# Mutating a minibinder against a bacterial cupin domain-containing protein

The target is a bacterial cupin domain-containing protein.

Target sequence: MHYVRIFNDEAGESHFEDVHLAEVVSPPEQGVAELTLSDPVAVDRAIFVSLPGDAQAPDWHTAPRRQFVVVLDGGVRIEVSDGEVRDLPPGSVVLVEDTIGRGHVTEYVAGPRRVMLIPLEADQ

Starting binder sequence: MLTRKQMDEDAREILKELFGGISEELLEFLMENFMVFADFQGEEADNKDDVRKIVKRALQNLY

Computed backbone of the complex, before any changes:
Amino acid sequence: MHYVRIFNDEAGESHFEDVHLAEVVSPPEQGVAELTLSDPVAVDRAIFVSLPGDAQAPDWHTAPRRQFVVVLDGGVRIEVSDGEVRDLPPGSVVLVEDTIGRGHVTEYVAGPRRVMLIPLEADQ
Amino acid sequence: MLTRKQMDEDAREILKELFGGISEELLEFLMENFMVFADFQGEEADNKDDVRKIVKRALQNLY
């Protein structure tokens, strides 16, 4: 299992990274389905967002906080300051952490979008 | 030009108007987003209508 990460380098430029989670597979048992688990991630809460297909997000901006974005419906296209662009279809998980620098911009994607925002616990 | 404190006060009122019956938790979440967005963009406003436009843009950039 993996998710996409958006983060700042030392110069404040934003980049994509693929993060692979450590996985634990349940032992086989008769009549019990095998499952794969990650370690738990400490989070604060979830916010569900629905945006219409003609919603506009043309502004470059920083991540407002460290948070997961789970794409539930539609799709998002994100450009980061290093110029890389990724299409993130439904089922994508993105950790946005580019809280400084130029940040990123969401390019227009056809159709309505539904996402779940999951802020991480405050890091102090 | 409004002060930043006045902009934040207007933004809070506007969010309450847009979302009638908004919980305090959601209001503070959206206010945090607005404040980071407005700081980053260097937004200035002369009146509440200008703040309303900024609030609406911030709501399009929650992540």

All structures and effects on binding are computed by a model, not measured.

## Trial 1: Glu32→Gly/Phe40→Trp/Asn61→Tyr

In the starting binder, our first working design, Glu32 forms a salt bridge with target Arg65. Phe40 rests on target His61, Thr62 and Arg102, and Asn61 hydrogen-bonds to target Asp59 and His61.

Predicted affinity falls, and the mutations are dropped. Trp40 keeps the same partners, but Gly32 gives up the salt bridge and Tyr61 bonds to the backbone of target Asp59. Binder Phe37 and Arg57 both lose Asp59, so disruption there may contribute.

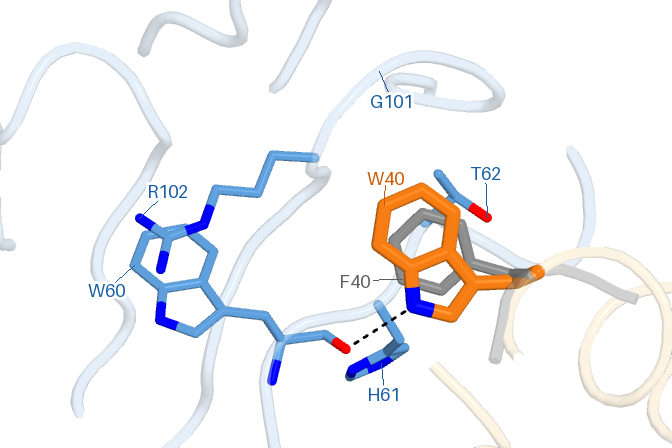
Phe40→Trp near target His61, Thr62 and Arg102, with the old side chain gray, the new one orange and target residues blue. These views use one predicted model apiece and draw its polar contacts as dashes; the description keeps to bonds found in a majority of the models.

## Trial 2: Glu25→Asp/Arg57→Lys

Both mutations conserve charge at salt bridges: Glu25 pairs with target Arg45, and Arg57 with target Asp59.

The variant ranks worse and is set aside. Asp25 keeps its bridge, whereas Lys57 hardly reaches Asp59. Lysine is the likelier cause, being shorter than arginine and lacking its broad guanidinium group.

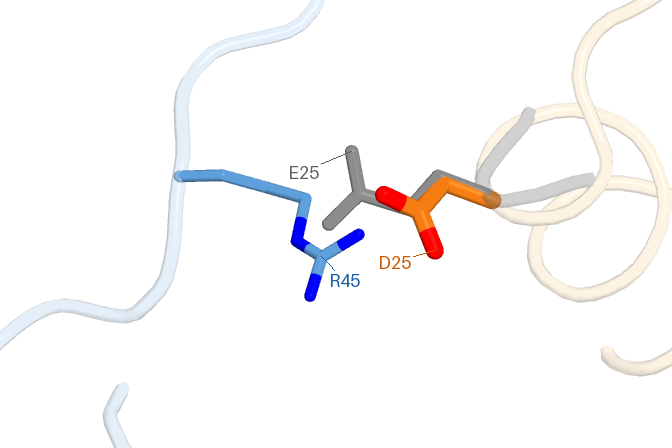
Glu25→Asp beside target Arg45.

## Trial 3: Phe29→Pro/Glu32→Asp/Asn61→Gln

Phe29 lies against target Ile47, Arg65 and Leu117. Glu32 pairs with that same arginine, and Asn61 bonds to target Asp59 and His61.

The combination is predicted to be strongly deleterious, and the binder cannot be placed reliably. Proline lacks a backbone amide hydrogen and may distort the binder's second helix, though its effect is not isolated.

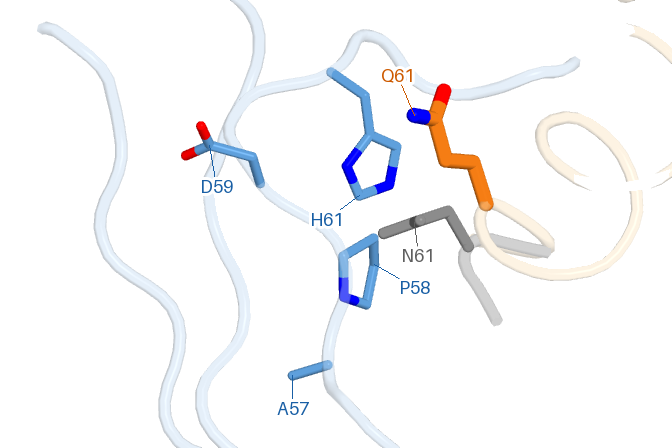
Asn61→Gln near target Asp59 and His61.

## Trial 4: Asn33→Trp/Phe40→Gly/Gln41→Ser

Along the second helix, Asn33 grazes target Pro64 and Arg65, Phe40 covers the patch around target Thr62, and Gln41 bonds to the backbone of target Trp60.

This is a far poorer predicted binder, with no dependable bound structure. Tryptophan may crowd the interface, glycine may loosen the helix, and serine may be too short to reach.

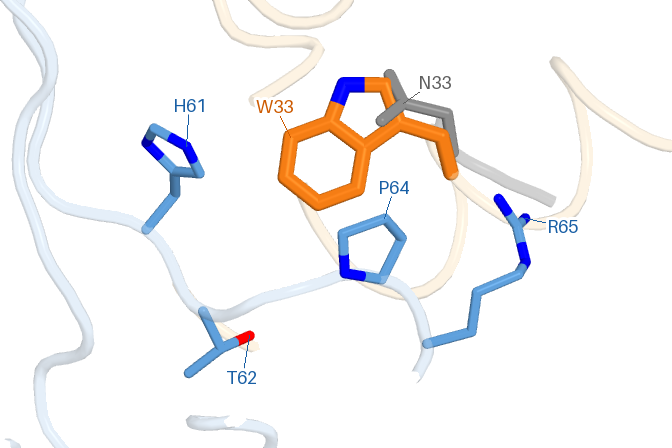
Asn33→Trp near target Pro64 and Arg65.

## Trial 5: Glu32→Tyr/Phe37→Ile

Glu32 offers a negative charge to target Arg65, while the Phe37 ring leans on target Asp59.

The result is expected to be a weaker binder. Tyr32 lies against Arg65 without pairing charges, and Ile37 has no lasting contact. Either loss could outweigh a new hydrogen bond from binder Asn33 to Arg65.

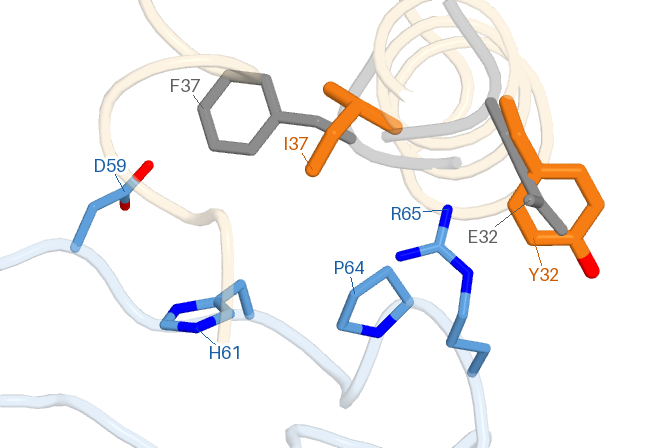
Glu32→Tyr/Phe37→Ile with target Asp59, His61, Pro64 and Arg65.

## Trial 6: Glu25→Gln/Phe29→Tyr

Glu25, the partner of target Arg45, loses its charge. Phe29, seated on target Ile47, Arg65 and Leu117, gains a hydroxyl.

Predicted affinity falls. Gln25 only brushes Arg45, and Tyr29 hydrogen-bonds to target Arg65 and Gln67 but leaves Leu117. The added polar bonds apparently do not repay the lost salt bridge and hydrophobic contact.

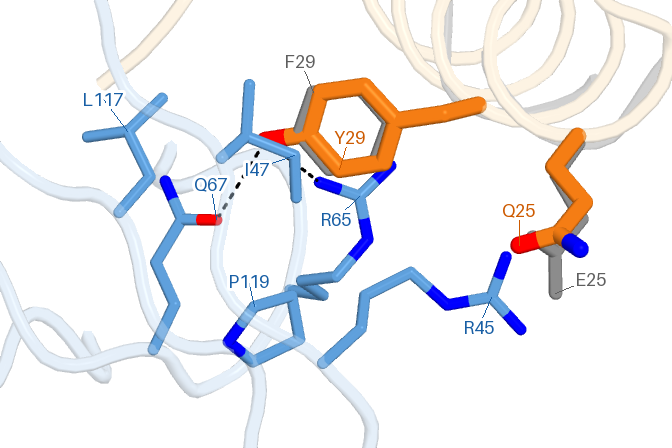
Glu25→Gln/Phe29→Tyr with target Arg45, Ile47, Arg65, Gln67 and Leu117.

## Trial 7: Glu32→Asn/Gln60→Glu

Glu32 bridges to target Arg65, while Gln60, in the third helix, skims target Ala55, Gln56 and Ala57.

The pair ranks far worse, leaving the starting sequence as the working design. No trustworthy binding arrangement emerges, so contacts cannot explain the drop, although removing the charge facing Arg65 is a plausible contributor.

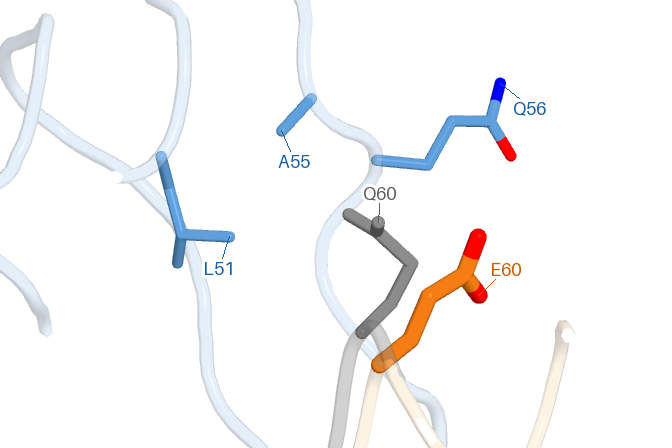
Gln60→Glu near target Leu51, Ala55 and Gln56.

## Trial 8: Glu25→Asp/Asn33→Ser/Gln60→Leu

Glu25 pairs with target Arg45. Asn33 makes only glancing contact with target Pro64 and Arg65, as does Gln60 with target Ala55 through Ala57.

The set is predicted to be beneficial, and all three mutations enter the working design. Asp25 retains the bridge, Ser33 hydrogen-bonds to Arg65, and the Leu60 backbone bonds to target Tyr108. Binder Phe37 gains target His61, while Leu62 leaves target Val49. The new hydrogen bonds may help, but no single mutation can take the credit.

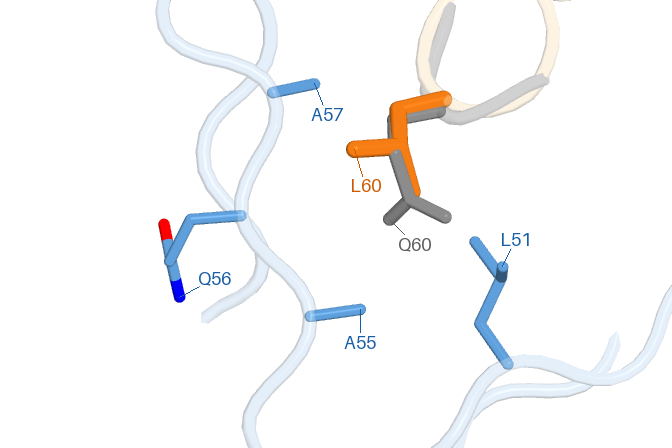
Gln60→Leu near target Leu51, Ala55, Gln56 and Ala57.

## Trial 9: Phe40→Leu/Leu62→Gln

Phe40 contacts target His61, Thr62 and Arg102. Leu62, in the binder's C-terminal loop, bonds through its backbone to target Gln67.

Predicted affinity falls sharply, so neither mutation is kept. Leu40 retains only Thr62, and Gln62 preserves the backbone bond. The cost could lie in reduced packing at position 40 or in placing a polar amide near hydrophobic target Val49.

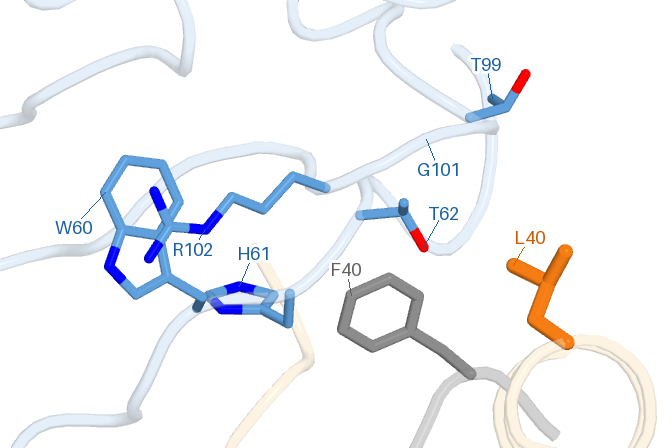
Phe40→Leu near target His61, Thr62 and Arg102.

## Trial 10: Phe40→Asn/Lys56→Glu

Phe40 again starts against target His61, Thr62 and Arg102, while Lys56, in the third helix, has no persistent partner on the target.

This better predicted binder becomes the working design. Asn40 touches only Thr62, and Glu56 stays unengaged, so the contacts do not explain the gain. The ring at position 40 appears dispensable, which shifts suspicion in trial 9 toward Leu62→Gln.

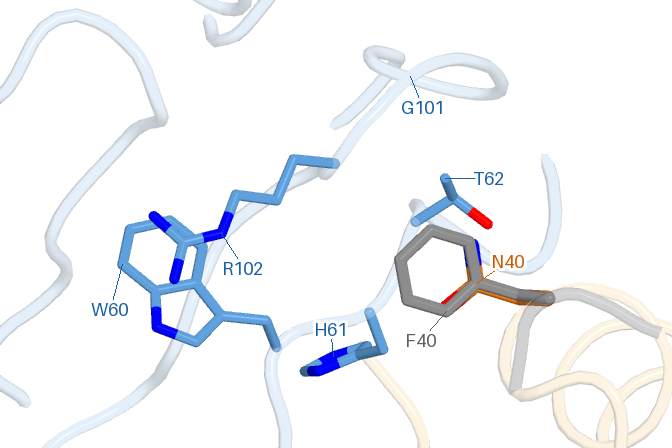
Phe40→Asn near target His61, Thr62 and Arg102.

## Trial 11: Phe29→Asn/Phe37→Ile/Tyr63→His

Phe29 now sits on target Ile47, Arg65, Leu117 and Pro119, and Phe37 on target Asp59 and His61. The terminal Tyr63 nestles against Val69, Val115 and Leu117 on the target's strands.

The variant is expected to be a much weaker binder and is discarded. Its placement is uncertain, perhaps because so much hydrophobic packing is removed at once.

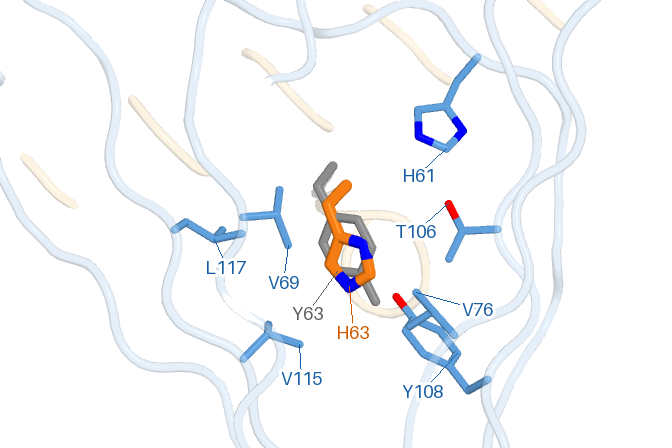
Tyr63→His among target Val69, Val76, Val115 and Leu117.

## Trial 12: Phe37→Tyr/Gln41→Asn

Both residues face one target loop: Phe37 lies on its Asp59 and His61, and Gln41 bonds to its backbone at Trp60.

The design ranks worse. Tyr37 hydrogen-bonds to Asp59 while binder Asn61 loses its own bond there, suggesting competition for that partner. Asn41, a methylene shorter than glutamine, scarcely reaches Trp60.

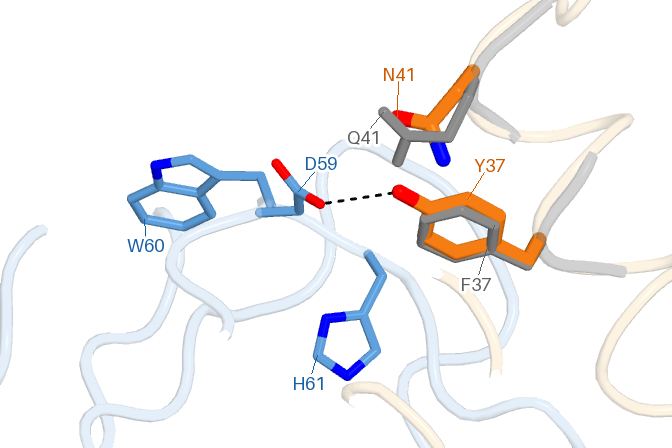
Phe37→Tyr/Gln41→Asn with target Asp59, Trp60 and His61.

## Trial 13: Arg57→Asn/Asn61→Met

Arg57 and Asn61 converge on target Asp59, through a salt bridge and a hydrogen bond respectively. Asn61 also bonds to target His61.

Replacing both is predicted to be highly deleterious. Asn57 touches target Pro58, Met61 spreads along the same loop, and binder Phe37 loses its packing. Simple surface contact seems a poor substitute for polar partners around a carboxylate.

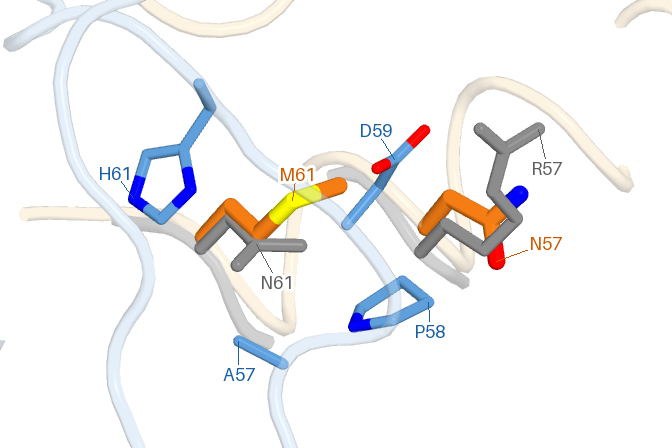
Arg57→Asn/Asn61→Met with target Ala57, Pro58, Asp59 and His61.

## Trial 14: Glu32→Phe/Arg57→Lys

Glu32 and Arg57 form salt bridges with target Arg65 and Asp59, respectively.

Predicted affinity falls. Phe32 rests on Arg65, and Lys57 makes only marginal contact with Asp59. As in trials 2 and 5, neither lysine nor an aromatic ring reproduces the original ion pair, which probably explains the decline.

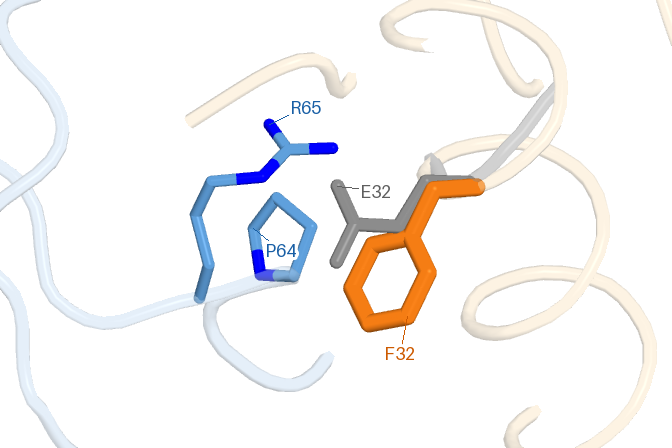
Glu32→Phe beside target Pro64 and Arg65.

## Trial 15: Ser33→Thr/Phe37→Leu

Ser33 hydrogen-bonds to target Arg65, and Phe37, a helical turn away, covers target Asp59 and His61.

The variant ranks much worse. Thr33 keeps the bond and adds contact with target Pro64, but Leu37 is nearly disengaged. Binder Arg57 and Asn61 also lose their bonds to Asp59, suggesting that the phenyl ring helps organize this polar cluster.

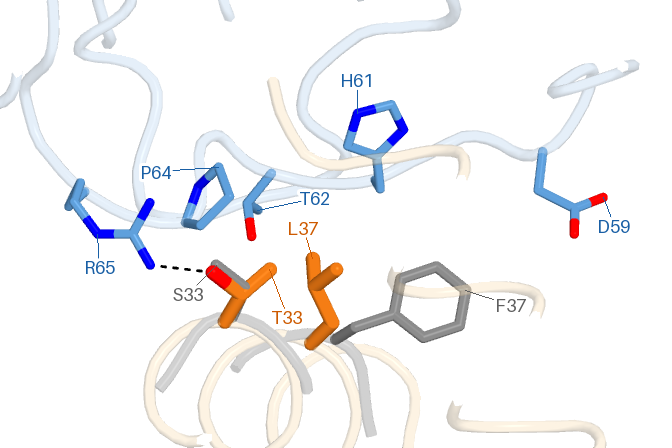
Ser33→Thr/Phe37→Leu with target Asp59, His61, Pro64 and Arg65.

## Trial 16: Asp25→Lys/Leu62→Met

Asp25 pairs with target Arg45, and the Leu62 backbone bonds to target Gln67.

A poorer predicted binder results. Met62 keeps that bond and reaches target Val49, but Lys25 has little contact with Arg45. Charge reversal is the likelier culprit, since it turns attraction into repulsion.

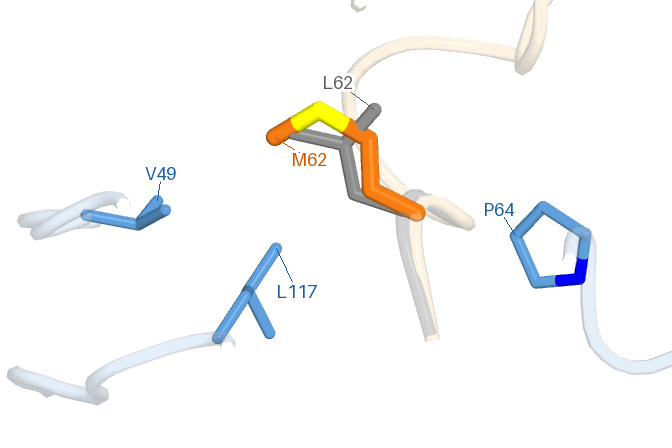
Leu62→Met near target Val49, Pro64 and Leu117.

## Trial 17: Arg57→Lys/Leu62→Gln

Arg57 holds target Asp59 with its side chain, whereas Leu62 holds target Gln67 with its backbone.

Predicted affinity falls steeply. Gln62 keeps the backbone bond, but Lys57 disengages, and binder Phe37 and Gln41 lose their hold on the target loop. Other trials containing Arg57→Lys suffer less, so glutamine at position 62 probably adds to the cost.

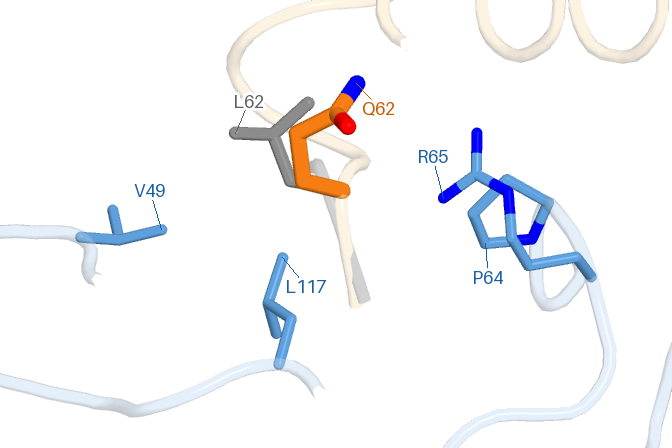
Leu62→Gln near target Val49, Pro64, Arg65 and Leu117.

## Trial 18: Phe29→Val/Arg57→Ser

Two large side chains shrink: Phe29, which spans target Ile47, Arg65, Leu117 and Pro119, and Arg57, which bridges to target Asp59.

The change is predicted to be deleterious. Val29 retains a backbone bond to Arg65 but packs against Ile47 alone, and Ser57 finds no stable partner. Both seem too short for their sites.

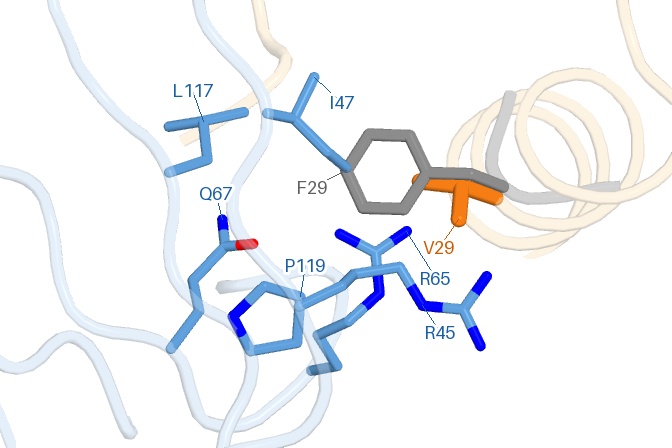
Phe29→Val near target Ile47, Arg65, Leu117 and Pro119.

## Trial 19: Phe37→Asn/Asn40→Thr/Asn61→Tyr

Phe37 and Asn61 both engage target Asp59 and His61, while Asn40 touches target Thr62.

This variant is expected to be a far weaker binder and is not kept. Thr40 stays on Thr62, but Asn37 loses contact. Tyr61 lies on target Pro58 and His61 without asparagine's hydrogen bonds, and the salt bridge from binder Arg57 breaks. Losing the cluster around Asp59 is the likely cause.

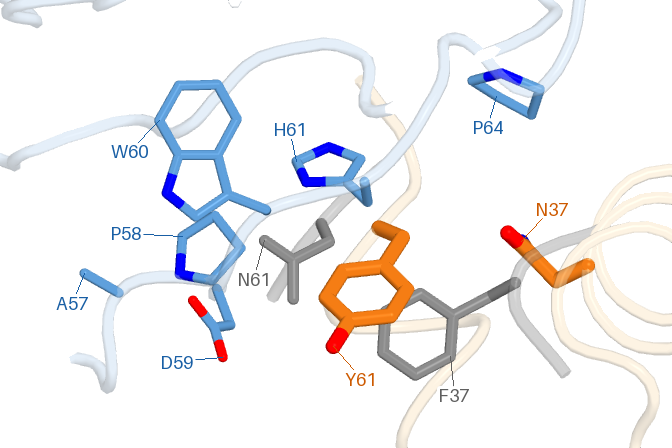
Phe37→Asn/Asn61→Tyr with target Pro58, Asp59 and His61.

## The final design and what the predictions favor

The best predicted binder comes from trial 10 and carries Glu25→Asp/Asn33→Ser/Phe40→Asn/Lys56→Glu/Gln60→Leu. Its interface is modelled with confidence.

Final sequence: MLTRKQMDEDAREILKELFGGISEDLLEFLMESFMVFADNQGEEADNKDDVRKIVERALLNLY

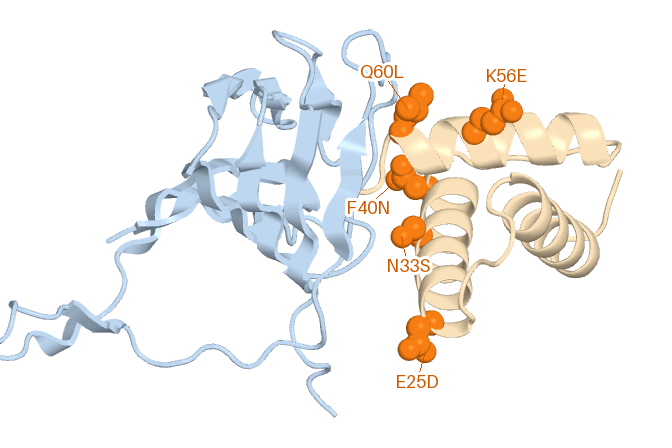
The final complex, with the target pale blue, the binder pale orange and side chains that differ from the start as orange spheres.

Because every trial combines mutations, preferences at single positions are inferences. The predictions favor acidic residues at binder positions 25 and 32, facing target Arg45 and Arg65, with a small hydrogen-bonding serine at 33. Against the target loop from Asp59 to His61, they favor binder Phe37 for packing, Arg57 for a salt bridge, and Gln41 and Asn61 for hydrogen bonds.

On the target's hydrophobic strands, they favor keeping the binder's aromatic Phe29 and Tyr63, although Tyr63 is changed in only one trial, along with a nonpolar residue at 62. Binder positions 40, 56 and 60 accept Asn, Glu and Leu.

The predictions argue against removing or reversing the paired charges, replacing the rings at 29 and 37, and putting glutamine at 62. Even conservative mutations such as Arg57→Lys and Phe37→Tyr appear only in designs that rank worse.